Client: How does a binder cover a greasy patch that is ringed with charges? That is the problem on this face of the molybdopterin-synthase adenylyltransferase from Burkholderiales, and I have a nanobody to start from.

Target: MKDLEHEASGNVFPGDLRERVSRQMILRELGEKGQAAISSAHFLVIGAGGLGSPAILYLAAAGAGTITVVDADTVSVSNLSRQILHTTSTVNVNKAKSAAIAVERLNPHCRIIPVPEFADAVKLKALVKNVDVILDCTDNLATRIAVSRAAHDAGKPLVFASAVRFSGQLTVFDPSVPESPCFECIFEEDDPGNDVKAAAVGVFSSVTGIVGTLQATEALKIAAGIGSTLCGRMLFIDALNMQFDTIKVKRRKRCPVCGERH

Starting nanobody: DVQLVESGGGLVQPGGSLRLSCAASESIEGVAFLAWYRQGPGEQRELVAVIAQDLMKIYADSVKGRFTISRDNAKNMVYLLMSNLRPEDTAVYYCNRLLREPWGQGTQVTVSS

Backbone model:
Amino acid sequence: MKDLEHEASGNVFPGDLRERVSRQMILRELGEKGQAAISSAHFLVIGAGGLGSPAILYLAAAGAGTITVVDADTVSVSNLSRQILHTTSTVNVNKAKSAAIAVERLNPHCRIIPVPEFADAVKLKALVKNVDVILDCTDNLATRIAVSRAAHDAGKPLVFASAVRFSGQLTVFDPSVPESPCFECIFEEDDPGNDVKAAAVGVFSSVTGIVGTLQATEALKIAAGIGSTLCGRMLFIDALNMQFDTIKVKRRKRCPVCGERH
Amino acid sequence: DVQLVESGGGLVQPGGSLRLSCAASESIEGVAFLAWYRQGPGEQRELVAVIAQDLMKIYADSVKGRFTISRDNAKNMVYLLMSNLRPEDTAVYYCNRLLREPWGQGTQVTVSS
């Protein structure tokens, strides 16, 4: 018992983790080095709903070291058509705690830290300090602004997405990249029309699956240091017509968050 | 395919305002992303603004704070309200679904003193 525990604590891929991640570890672009980076990384996911569900599951399945999940809401039956972290057995359970149950069943090597709280500015400032990549899986403008500011101030890469109806948007804001835009470079912070929620207008259930999985893909590439990210580009998804397009997005020089240095 | 017809262009002095309109032949309620583009003399077509199904509005850096995109799904209309116009805003303006062909004829905006 002691020898197995000691060997596992000193091993980059303890227990059956090497076998679990073997199919992606053979990819030349990732390799053992890239997989080890994923297995040592700490991901912060804000929201365990429609976007957070596939994102958290794929981060965990891919061998993420630690996932912190923030969500104040409880599971309702109306969530179950798209929030695949949650099941009938977890109705009325806090969504972050429900996510922890799902991750523990899926990959016990992934440390999951549930935070059953609202993601206000004070909480976010504390949470972003010790994470490597942040995923914004929320659906409201106020939280998106708070997450973006916290990520920017901490110098942490942020994977942003949204999904309503049959459409999605996805990008990466990376403060370590000098020309990276932030959320407020691109979106108007004082436009009440920018606070439209999927619960109010609907969303086709698998669209959150597509978009949340792409968030996980970007986050994993960032953690592994492989490929190129959407930083400086925004992906637009029209799932009704199966159109996927990117446009260039630029840092705004007079942005109140990331504007010109003095 | 939805046809989109631009109008409202014209000659305006620097600092002036114009409202561009884009009339759709069919319902735009289900159209995920609608956009305004412009093409100045000898330049490539560039994105000016995008509006999603009221989730988000994205603006080019050169126009943010001066231009406002909007959509009226009930009237099948997309608008671009341009204020504080500058000579560099001179271009043919196009309305379309994001990154789609074919392009319409556009509407000419000319800003000169």
């Amino acid at each position: 018992m002691k020898d197995l525990e000691h060997e596992a604590s000193g091993n980059v891929f303890p227990g059956d983790l090497r076998e679990r991640v073997s199919r992606q570890m053979i990819l030349r672009e990732l390799g053992e080095k890239g997989q080890a980076a994923i297995s040592s990384a700490h991901f912060l996911v804000i929201g365990a709903g429609g976007l957070g569900s596939p994102a958290i599951l794929y981060l965990a399945a891919a061998g993420a070291g630690t996932i912190t999940v923030v969500d104040a809401d409880t599971v309702s039956v109306s969530n179950l058509s798209r929030q695949i972290l949650h099941t009938t057995s977890t109705v009325n359970v806090n969504k972050a705690k429900s996510a922890a149950i799902a991750v523990e069943r899926l990959n016990p090597h992934c440390r999951i830290i549930p935070v059953p709280e609202f993601a206000d500015a004070v909480k976010l400032k504390a949470l972003v300090k010790n994470v490597d990549v942040i995923l914004d899986c929320t659906d409201n403008l106020a939280t998106r602004i708070a997450v973006s500011r916290a990520a920017h101030d901490a110098g942490k890469p942020l994977v942003f997405a949204s999904a309503v109806r049959f459409s999605g948007q996805l990008t990466v804001f990376d403060p370590s990249v000098p020309e990276s835009p932030c959320f407020e470079c691109i979106f108007e912070e004082d436009d009440p029309g920018n606070d439209v929620k999927a619960a109010a207008v609907g969303v086709f259930s698998s669209v959150t699956g597509i978009v949340g999985t792409l968030q996980a893909t970007e986050a994993l590439k960032i953690a592994a240091g492989i490929g190129s990210t959407l930083c400086g580009r925004m992906l637009f998804i029209d799932a009704l017509n199966m159109q996927f397009d990117t446009i260039k997005v630029k840092r705004r020089k007079r942005c109140p968050v990331c504007g010109e240095r003095h | 395919d939805v046809q989109l017809v631009e109008s409202g262009g014209g000659l305006v002095q620097p600092g002036g305002s114009l409202r561009l309109s884009c009339a759709a032949s069919e319902s735009i309620e289900g159209v995920a992303f609608l956009a305004w583009y412009r093409q100045g003399p000898g330049e490539q077509r560039e994105l000016v603004a995008v509006i999603a199904q009221d989730l988000m509005k994205i603006y080019a850096d050169s126009v943010k704070g001066r231009f406002t995109i909007s959509r009226d799904n009930a009237k099948n209309m997309v608008y671009l309200l341009m204020s504080n116009l500058r000579p560099e805003d001179t271009a043919v303006y196009y309305c379309n679904r994001l990154l789609r062909e074919p392009w319409g004829q556009g509407t000419q905006v000319t800003v000169s003193s």

Consultant: It has to bury hydrophobic side chains without stranding polar ones. The target offers Ile186, Phe187, Phe236 and Ile247, with charged residues such as Arg165, Asp191 and Asp238 nearby. Every structure and binding effect here is computed, not measured. Numbering runs sequentially along each chain rather than following an antibody scheme, and all replacements are in the nanobody.

Client: What does E29I do in CDR1, where Glu29 only grazes the target's Arg165?

Consultant: Predicted affinity is essentially unchanged, so Glu29 stays. Isoleucine is just as marginal a neighbor of Arg165, which suggests that the negative charge contributes little here.

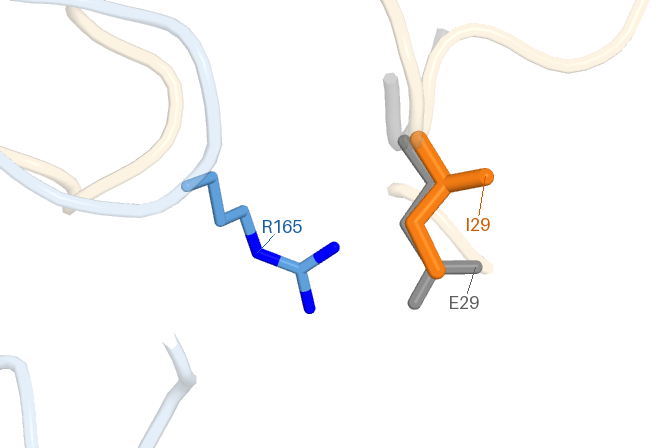
E29I beside the target's Arg165, with the old side chain gray, the new one orange and target residues blue. In every panel, a dashed line is a polar contact in that particular model; some don't hold up in repeat predictions, and the text doesn't count them.

Client: Take D54G with L99H. Asp54 in CDR2 rests on the target's Val196, and Leu99 in CDR3 on its Ile247.

Consultant: The mutant ranks about level, and neither replacement is kept. Gly54 skims the target's Val164, Gly193 and Val196, while His99 has no lasting partner. The nanobody's Met56 gains a backbone hydrogen bond to target Gly193, which may offset the lost packing.

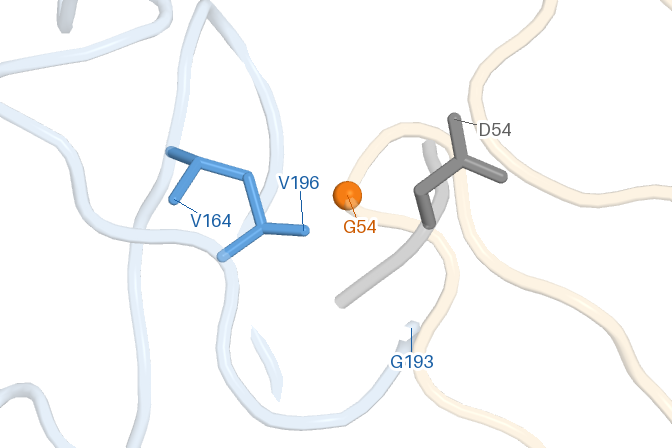
D54G with target residues Val164, Gly193 and Val196.

Client: And F33V with D54M? Phe33 in CDR1 lies against the target's Ser167, Gln169, Phe236 and Ile237, and Asp54 against its Val196.

Consultant: The calculation has no real preference, so the starting design stands. Val33 retains only target Phe236, and Met54 meets target Ser162. The contacts don't explain why giving up so much aromatic packing is tolerated.

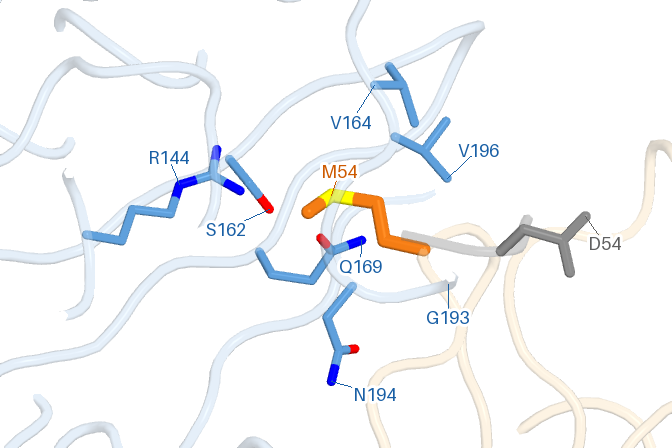
D54M among target residues including Ser162, Val164 and Val196.

Client: Tyr59 in CDR2 leans on the target's Glu188. What about Y59F?

Consultant: Predicted affinity is higher, and this becomes the best design so far. Phe59 keeps that packing and forms a backbone hydrogen bond with target Ile186, while the nanobody's Asp61 reaches target Lys250. Only a hydroxyl is removed, so any effect on the backbone is indirect, perhaps a small change in how this segment settles.

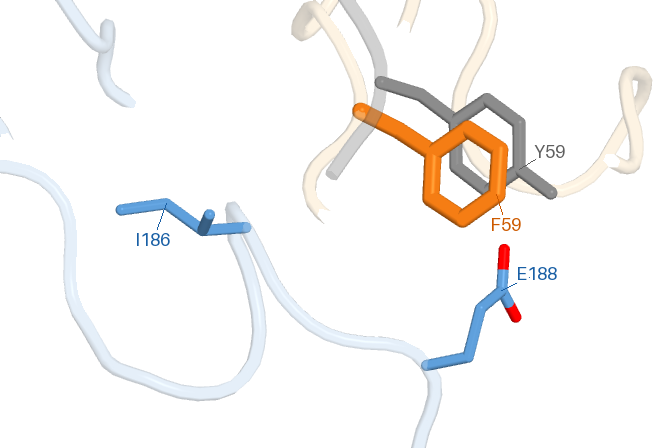
Y59F next to the target's Ile186 and Glu188.

Client: In that design, Asp54 forms a salt bridge with the target's Arg165 and touches its Val196 and Val201. How does D54L fare?

Consultant: It is disfavored by the calculation, and Asp54 stays. Leucine packs against target Val164 but cannot pair with arginine. The lost charge may matter, although glycine and methionine were tolerated in earlier double mutants, so leucine's branched shape could also be responsible.

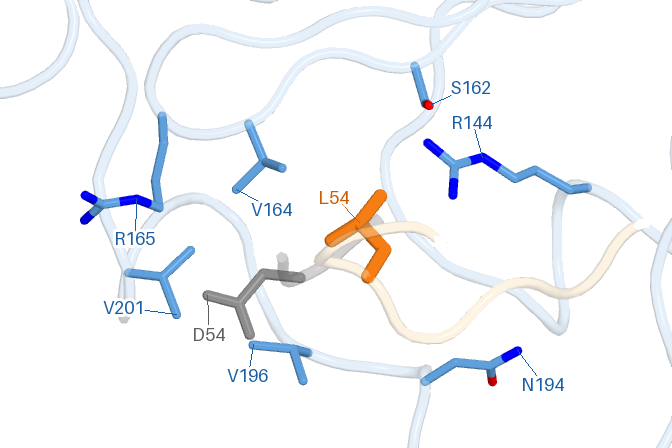
D54L with target residues including Val164, Arg165, Val196 and Val201.

Client: What about M56W? Met56 in CDR2 sits among the target's Phe160, Phe183, Phe187 and Asn194, with a backbone hydrogen bond to its Gln169.

Consultant: That is predicted to destabilize the complex and is dropped. Tryptophan touches the target's Arg144, Gln169, Phe183, Phe187 and Asn194, but loses Phe160 and the hydrogen bond. The backbone bond from nanobody Phe59 to target Ile186 also goes. The rigid double ring probably crowds the pocket and displaces the neighboring chain.

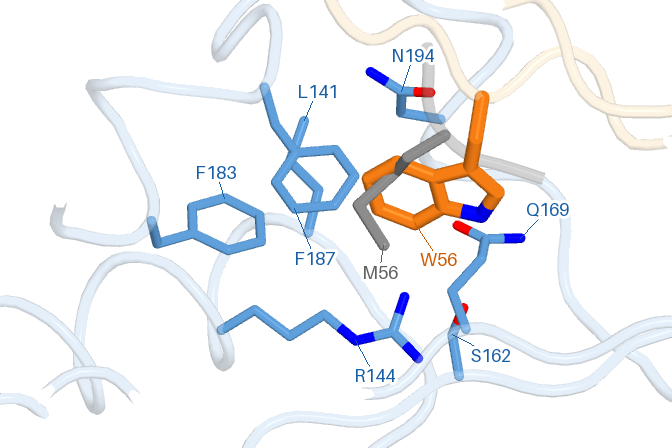
M56W amid target residues including Arg144, Gln169, Phe183 and Phe187.

Client: Ala32 in CDR1 sits against the target's Asp238. What happens with A32H?

Consultant: The mutant ranks far lower, so alanine remains. No reliable binding arrangement emerges, leaving no new contacts to interpret. A plausible inference is that a space suited to a methyl group cannot take an imidazole ring.

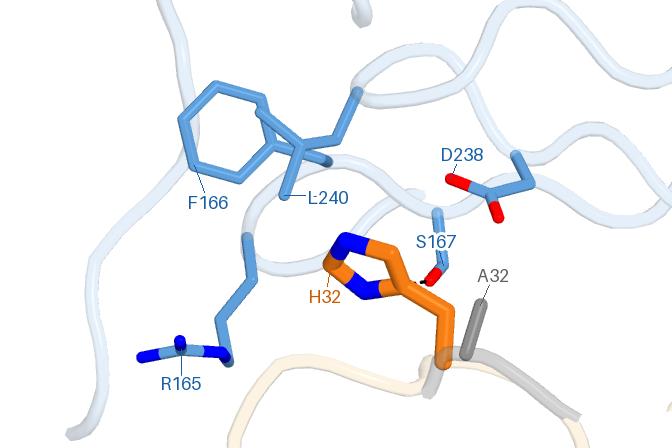
A32H near target residues including Phe166, Ser167 and Asp238.

Client: Consider G30S with I58M. Gly30 in CDR1 brushes the target's Asn241, and Ile58 in CDR2 packs against its Ile186, Phe187 and Phe236.

Consultant: Together they are predicted to stabilize the complex, and both join Phe59 in the best design so far. Ser30 only skirts the target's Arg165 and Leu240. Met58 holds all three hydrophobic partners and adds target Met234. A flexible, unbranched chain may fill this patch more snugly, but the two replacements' contributions cannot be separated.

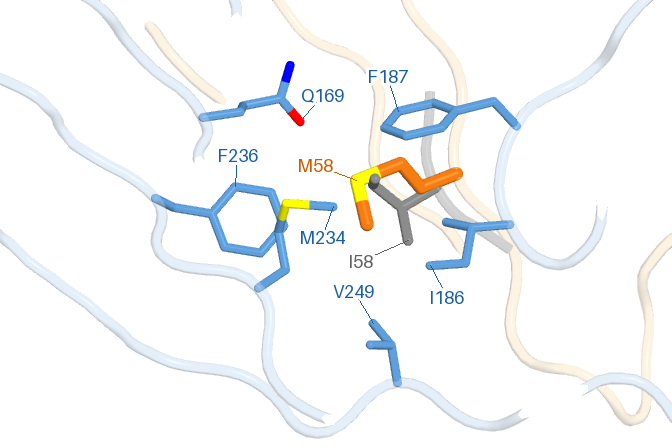
I58M with target residues including Ile186, Phe187, Met234 and Phe236.

Client: Does E29I behave differently in this background? Glu29 still makes only glancing contact with target Arg165.

Consultant: Predicted affinity again hardly moves, and it is not adopted. Ile29 remains at the fringe of Arg165, apparently too far out to bury useful surface.

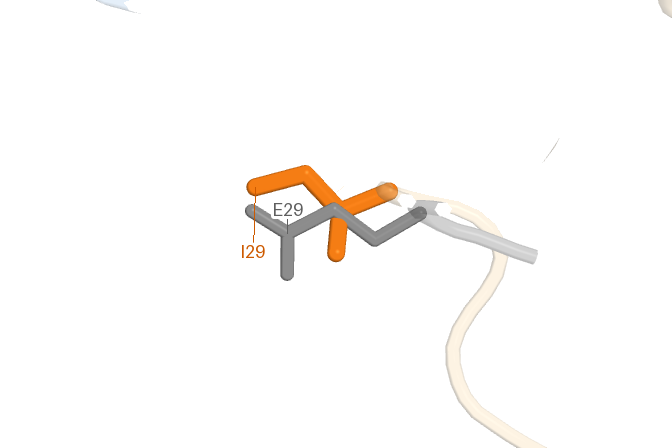
E29I, with no target residue near enough to be drawn.

Client: Lys57 in CDR2 makes a salt bridge with the target's Asp191. What does K57H do?

Consultant: It lowers predicted affinity, so lysine stays. Histidine is shorter and mostly uncharged, and it merely grazes the target's Ile186, Phe187 and Glu188. Beyond the salt bridge, nanobody Val50 loses target Phe236, Met58 loses target Met234, and Phe59 loses its backbone bond. The ion pair may help hold this whole segment in place.

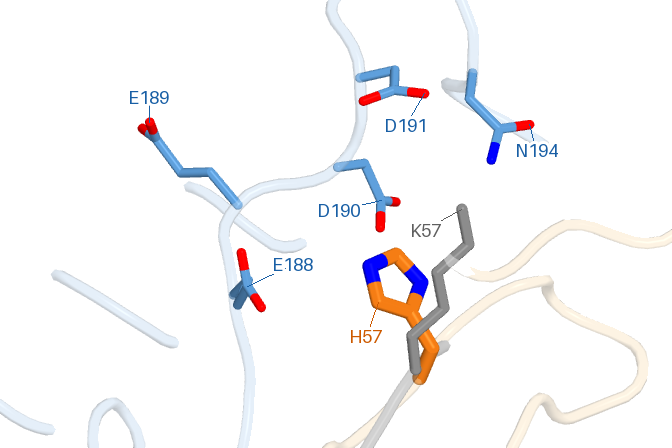
K57H near target residues including Glu188, Asp190 and Asp191.

Client: How about Q53L with F59Y? Gln53 in CDR2 lies along the target's Arg165, and Phe59 has its contacts with target Ile186 and Glu188.

Consultant: The calculation disfavors the pair, and neither is retained. Leu53 still touches Arg165, and Tyr59 keeps both the packing and the backbone bond, so that bond does not require phenylalanine. Nanobody Asp61 does lose target Lys250. The result agrees with the earlier preference for Phe59, though Leu53 may share the cost.

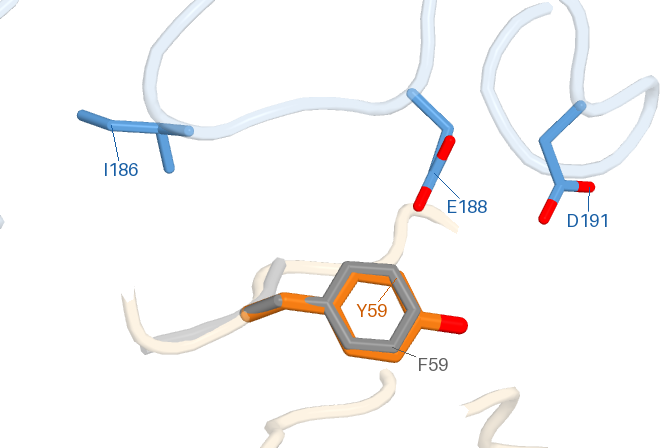
F59Y beside the target's Ile186, Glu188 and Asp191.

Client: What of A32N with L98R? Ala32 abuts the target's Asp238, and Leu98 in CDR3 covers its Phe236 and Ile247.

Consultant: Predicted affinity is far lower, and both are discarded. The complex has no dependable modelled arrangement. Asparagine may crowd position 32, as histidine seemed to, while arginine would bring a charge onto a hydrophobic surface. Either could be enough.

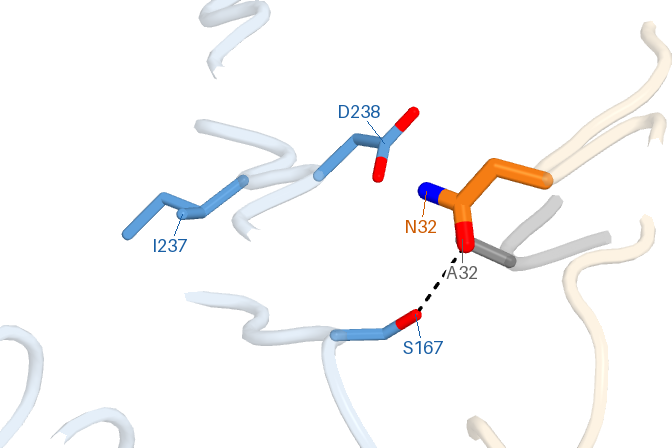
A32N with the target's Ser167, Ile237 and Asp238.

Client: And A52L with L98H? Ala52 in CDR2 hardly reaches the target's Gln169, while Leu98 has the same two hydrophobic partners.

Consultant: This mutant is predicted to destabilize the complex greatly and is set aside. Leu52 presses on the target's Gln169 and Phe236, while nanobody Phe33 and Val50 lose contacts in that area. His98 leaves Phe236 and Ile247 for the target's Asp238 and Gln243, hydrogen bonding to the aspartate. Crowding at 52 and lost hydrophobic cover at 98 are both plausible causes, and the new bond does not make up the loss.

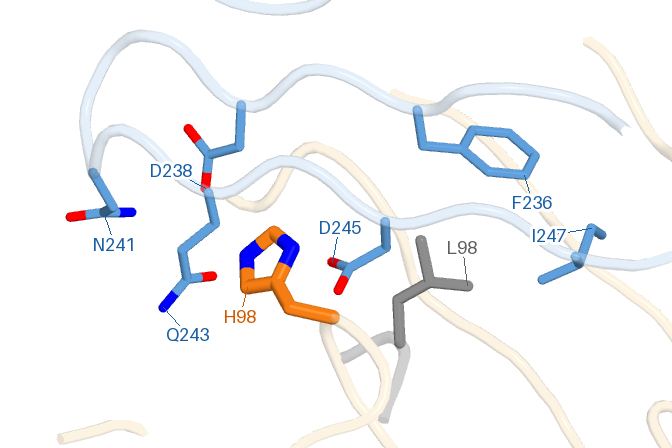
L98H among target residues including Phe236, Asp238, Gln243 and Ile247.

Client: Take L55I with F59H. Leu55 in CDR2 touches the target's Gly193, and Phe59 still engages its Ile186 and Glu188.

Consultant: The mutant ranks lower, leaving the best design so far unchanged. Ile55 adds contacts with the target's Asn194 and Lys197. His59 hydrogen bonds to Glu188 but loses the backbone bond to Ile186, and nanobody Asp61 again loses target Lys250. A nonpolar ring may suit position 59 better, though isoleucine's effect is not isolated.

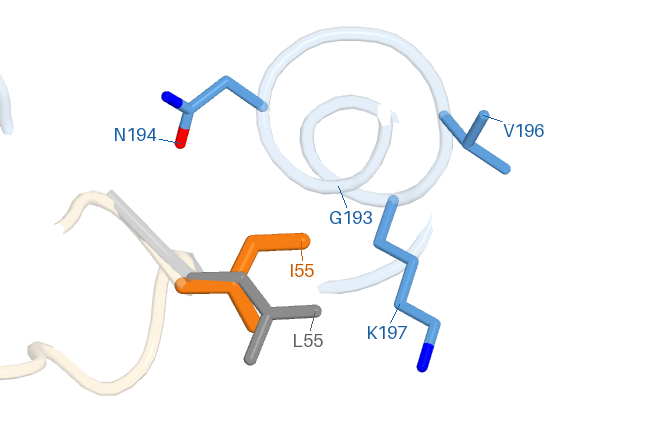
L55I with the target's Gly193, Asn194, Val196 and Lys197.

Client: What about L55D with L99Q? Leu55 rests on target Gly193, and Leu99 by now has no consistent partner.

Consultant: The pair is favored by the calculation, and both enter the best design so far. Asp55 packs against the target's Lys197 and forms a salt bridge with it, while Gln99 stays unengaged. Matching that lysine's charge is the likeliest explanation, but making an idle leucine polar could also contribute.

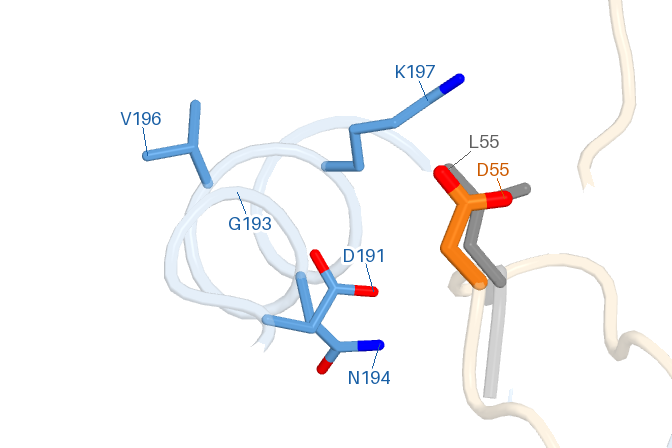
L55D near target residues including Gly193, Asn194 and Lys197.

Client: How does E29I combine with M56L? Glu29 still skims the target's Arg165, and Met56 now packs against its Phe183 and Phe187.

Consultant: Predicted affinity stays about the same, so neither is carried forward. Ile29 remains peripheral. Leu56 keeps Phe187 and exchanges Phe183 for target Phe160. This aromatic pocket seems to accept another medium-sized aliphatic chain more readily than tryptophan.

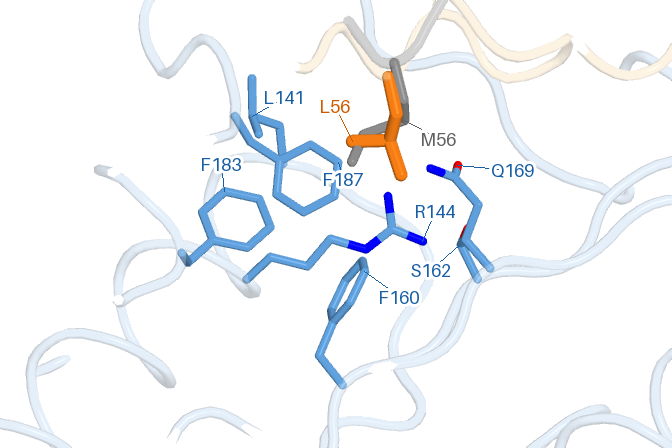
M56L with target residues including Phe160, Phe183 and Phe187.

Client: Gln53 now packs along the target's Arg165 and hydrogen bonds to its Ser167. What does Q53T do?

Consultant: It ranks lower, and glutamine stays. Threonine preserves the Arg165 contact but loses the hydrogen bond, probably because it is too short. Leucine, tried earlier, could not offer such a side-chain bond either.

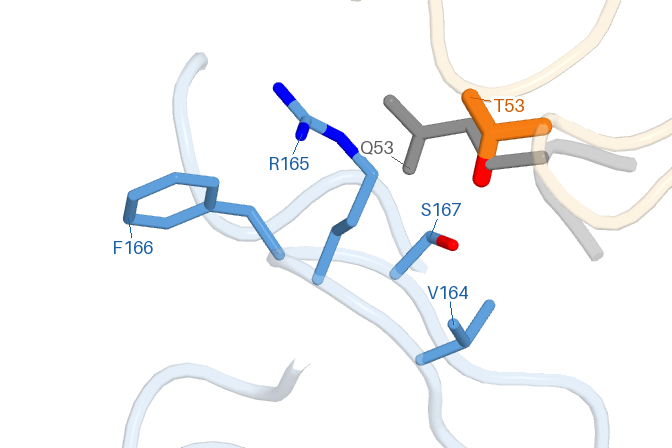
Q53T beside the target's Val164, Arg165, Phe166 and Ser167.

Client: Which design is best overall?

Consultant: The one carrying G30S, L55D, I58M, Y59F and L99Q. Its predicted affinity is far higher than the starting nanobody's, and its interface is modelled with confidence.

Final nanobody: DVQLVESGGGLVQPGGSLRLSCAASESIESVAFLAWYRQGPGEQRELVAVIAQDDMKMFADSVKGRFTISRDNAKNMVYLLMSNLRPEDTAVYYCNRLQREPWGQGTQVTVSS

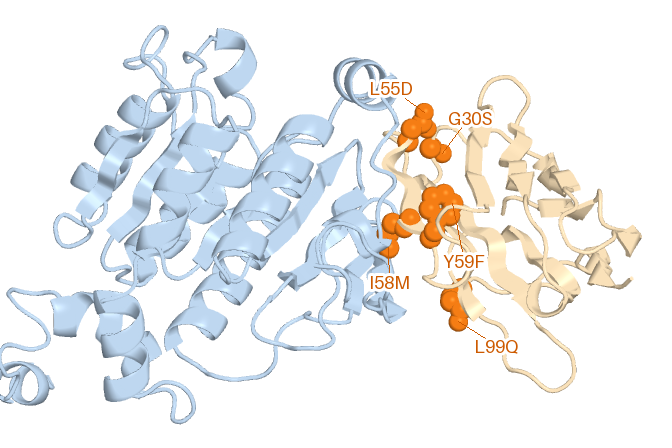
The whole final complex, with the target pale blue, the nanobody pale orange and side chains that differ from the start as orange spheres.

Client: So what does this target want from a binder?

Consultant: The predictions favor hydrophobic cover of moderate size, supplied largely by CDR2. The nanobody's Met56 meets the target's Phe183 and Phe187, and leucine appears to serve too. Met58 spans the target's Ile186, Phe187 and Phe236, while Leu98 covers its Phe236 and Ile247, supported by Phe33, Val50 and framework Leu47. Phenylalanine is preferred at nanobody position 59, alongside target Glu188.

Around that core, they favor polar groups with the right charge and reach: Lys57 for target Asp191, Asp55 for target Lys197 and Gln53 for target Ser167. Framework Lys64 adds a salt bridge to target Glu189, though it was never varied. Nanobody positions 29 and 99 appear permissive.

The calculations argue against enlarging Ala32, placing tryptophan at 56 or leucine at 54, and shortening Lys57 or Gln53. Bulk at 52 and polar residues at 98 also look risky, although that evidence comes only from double mutants.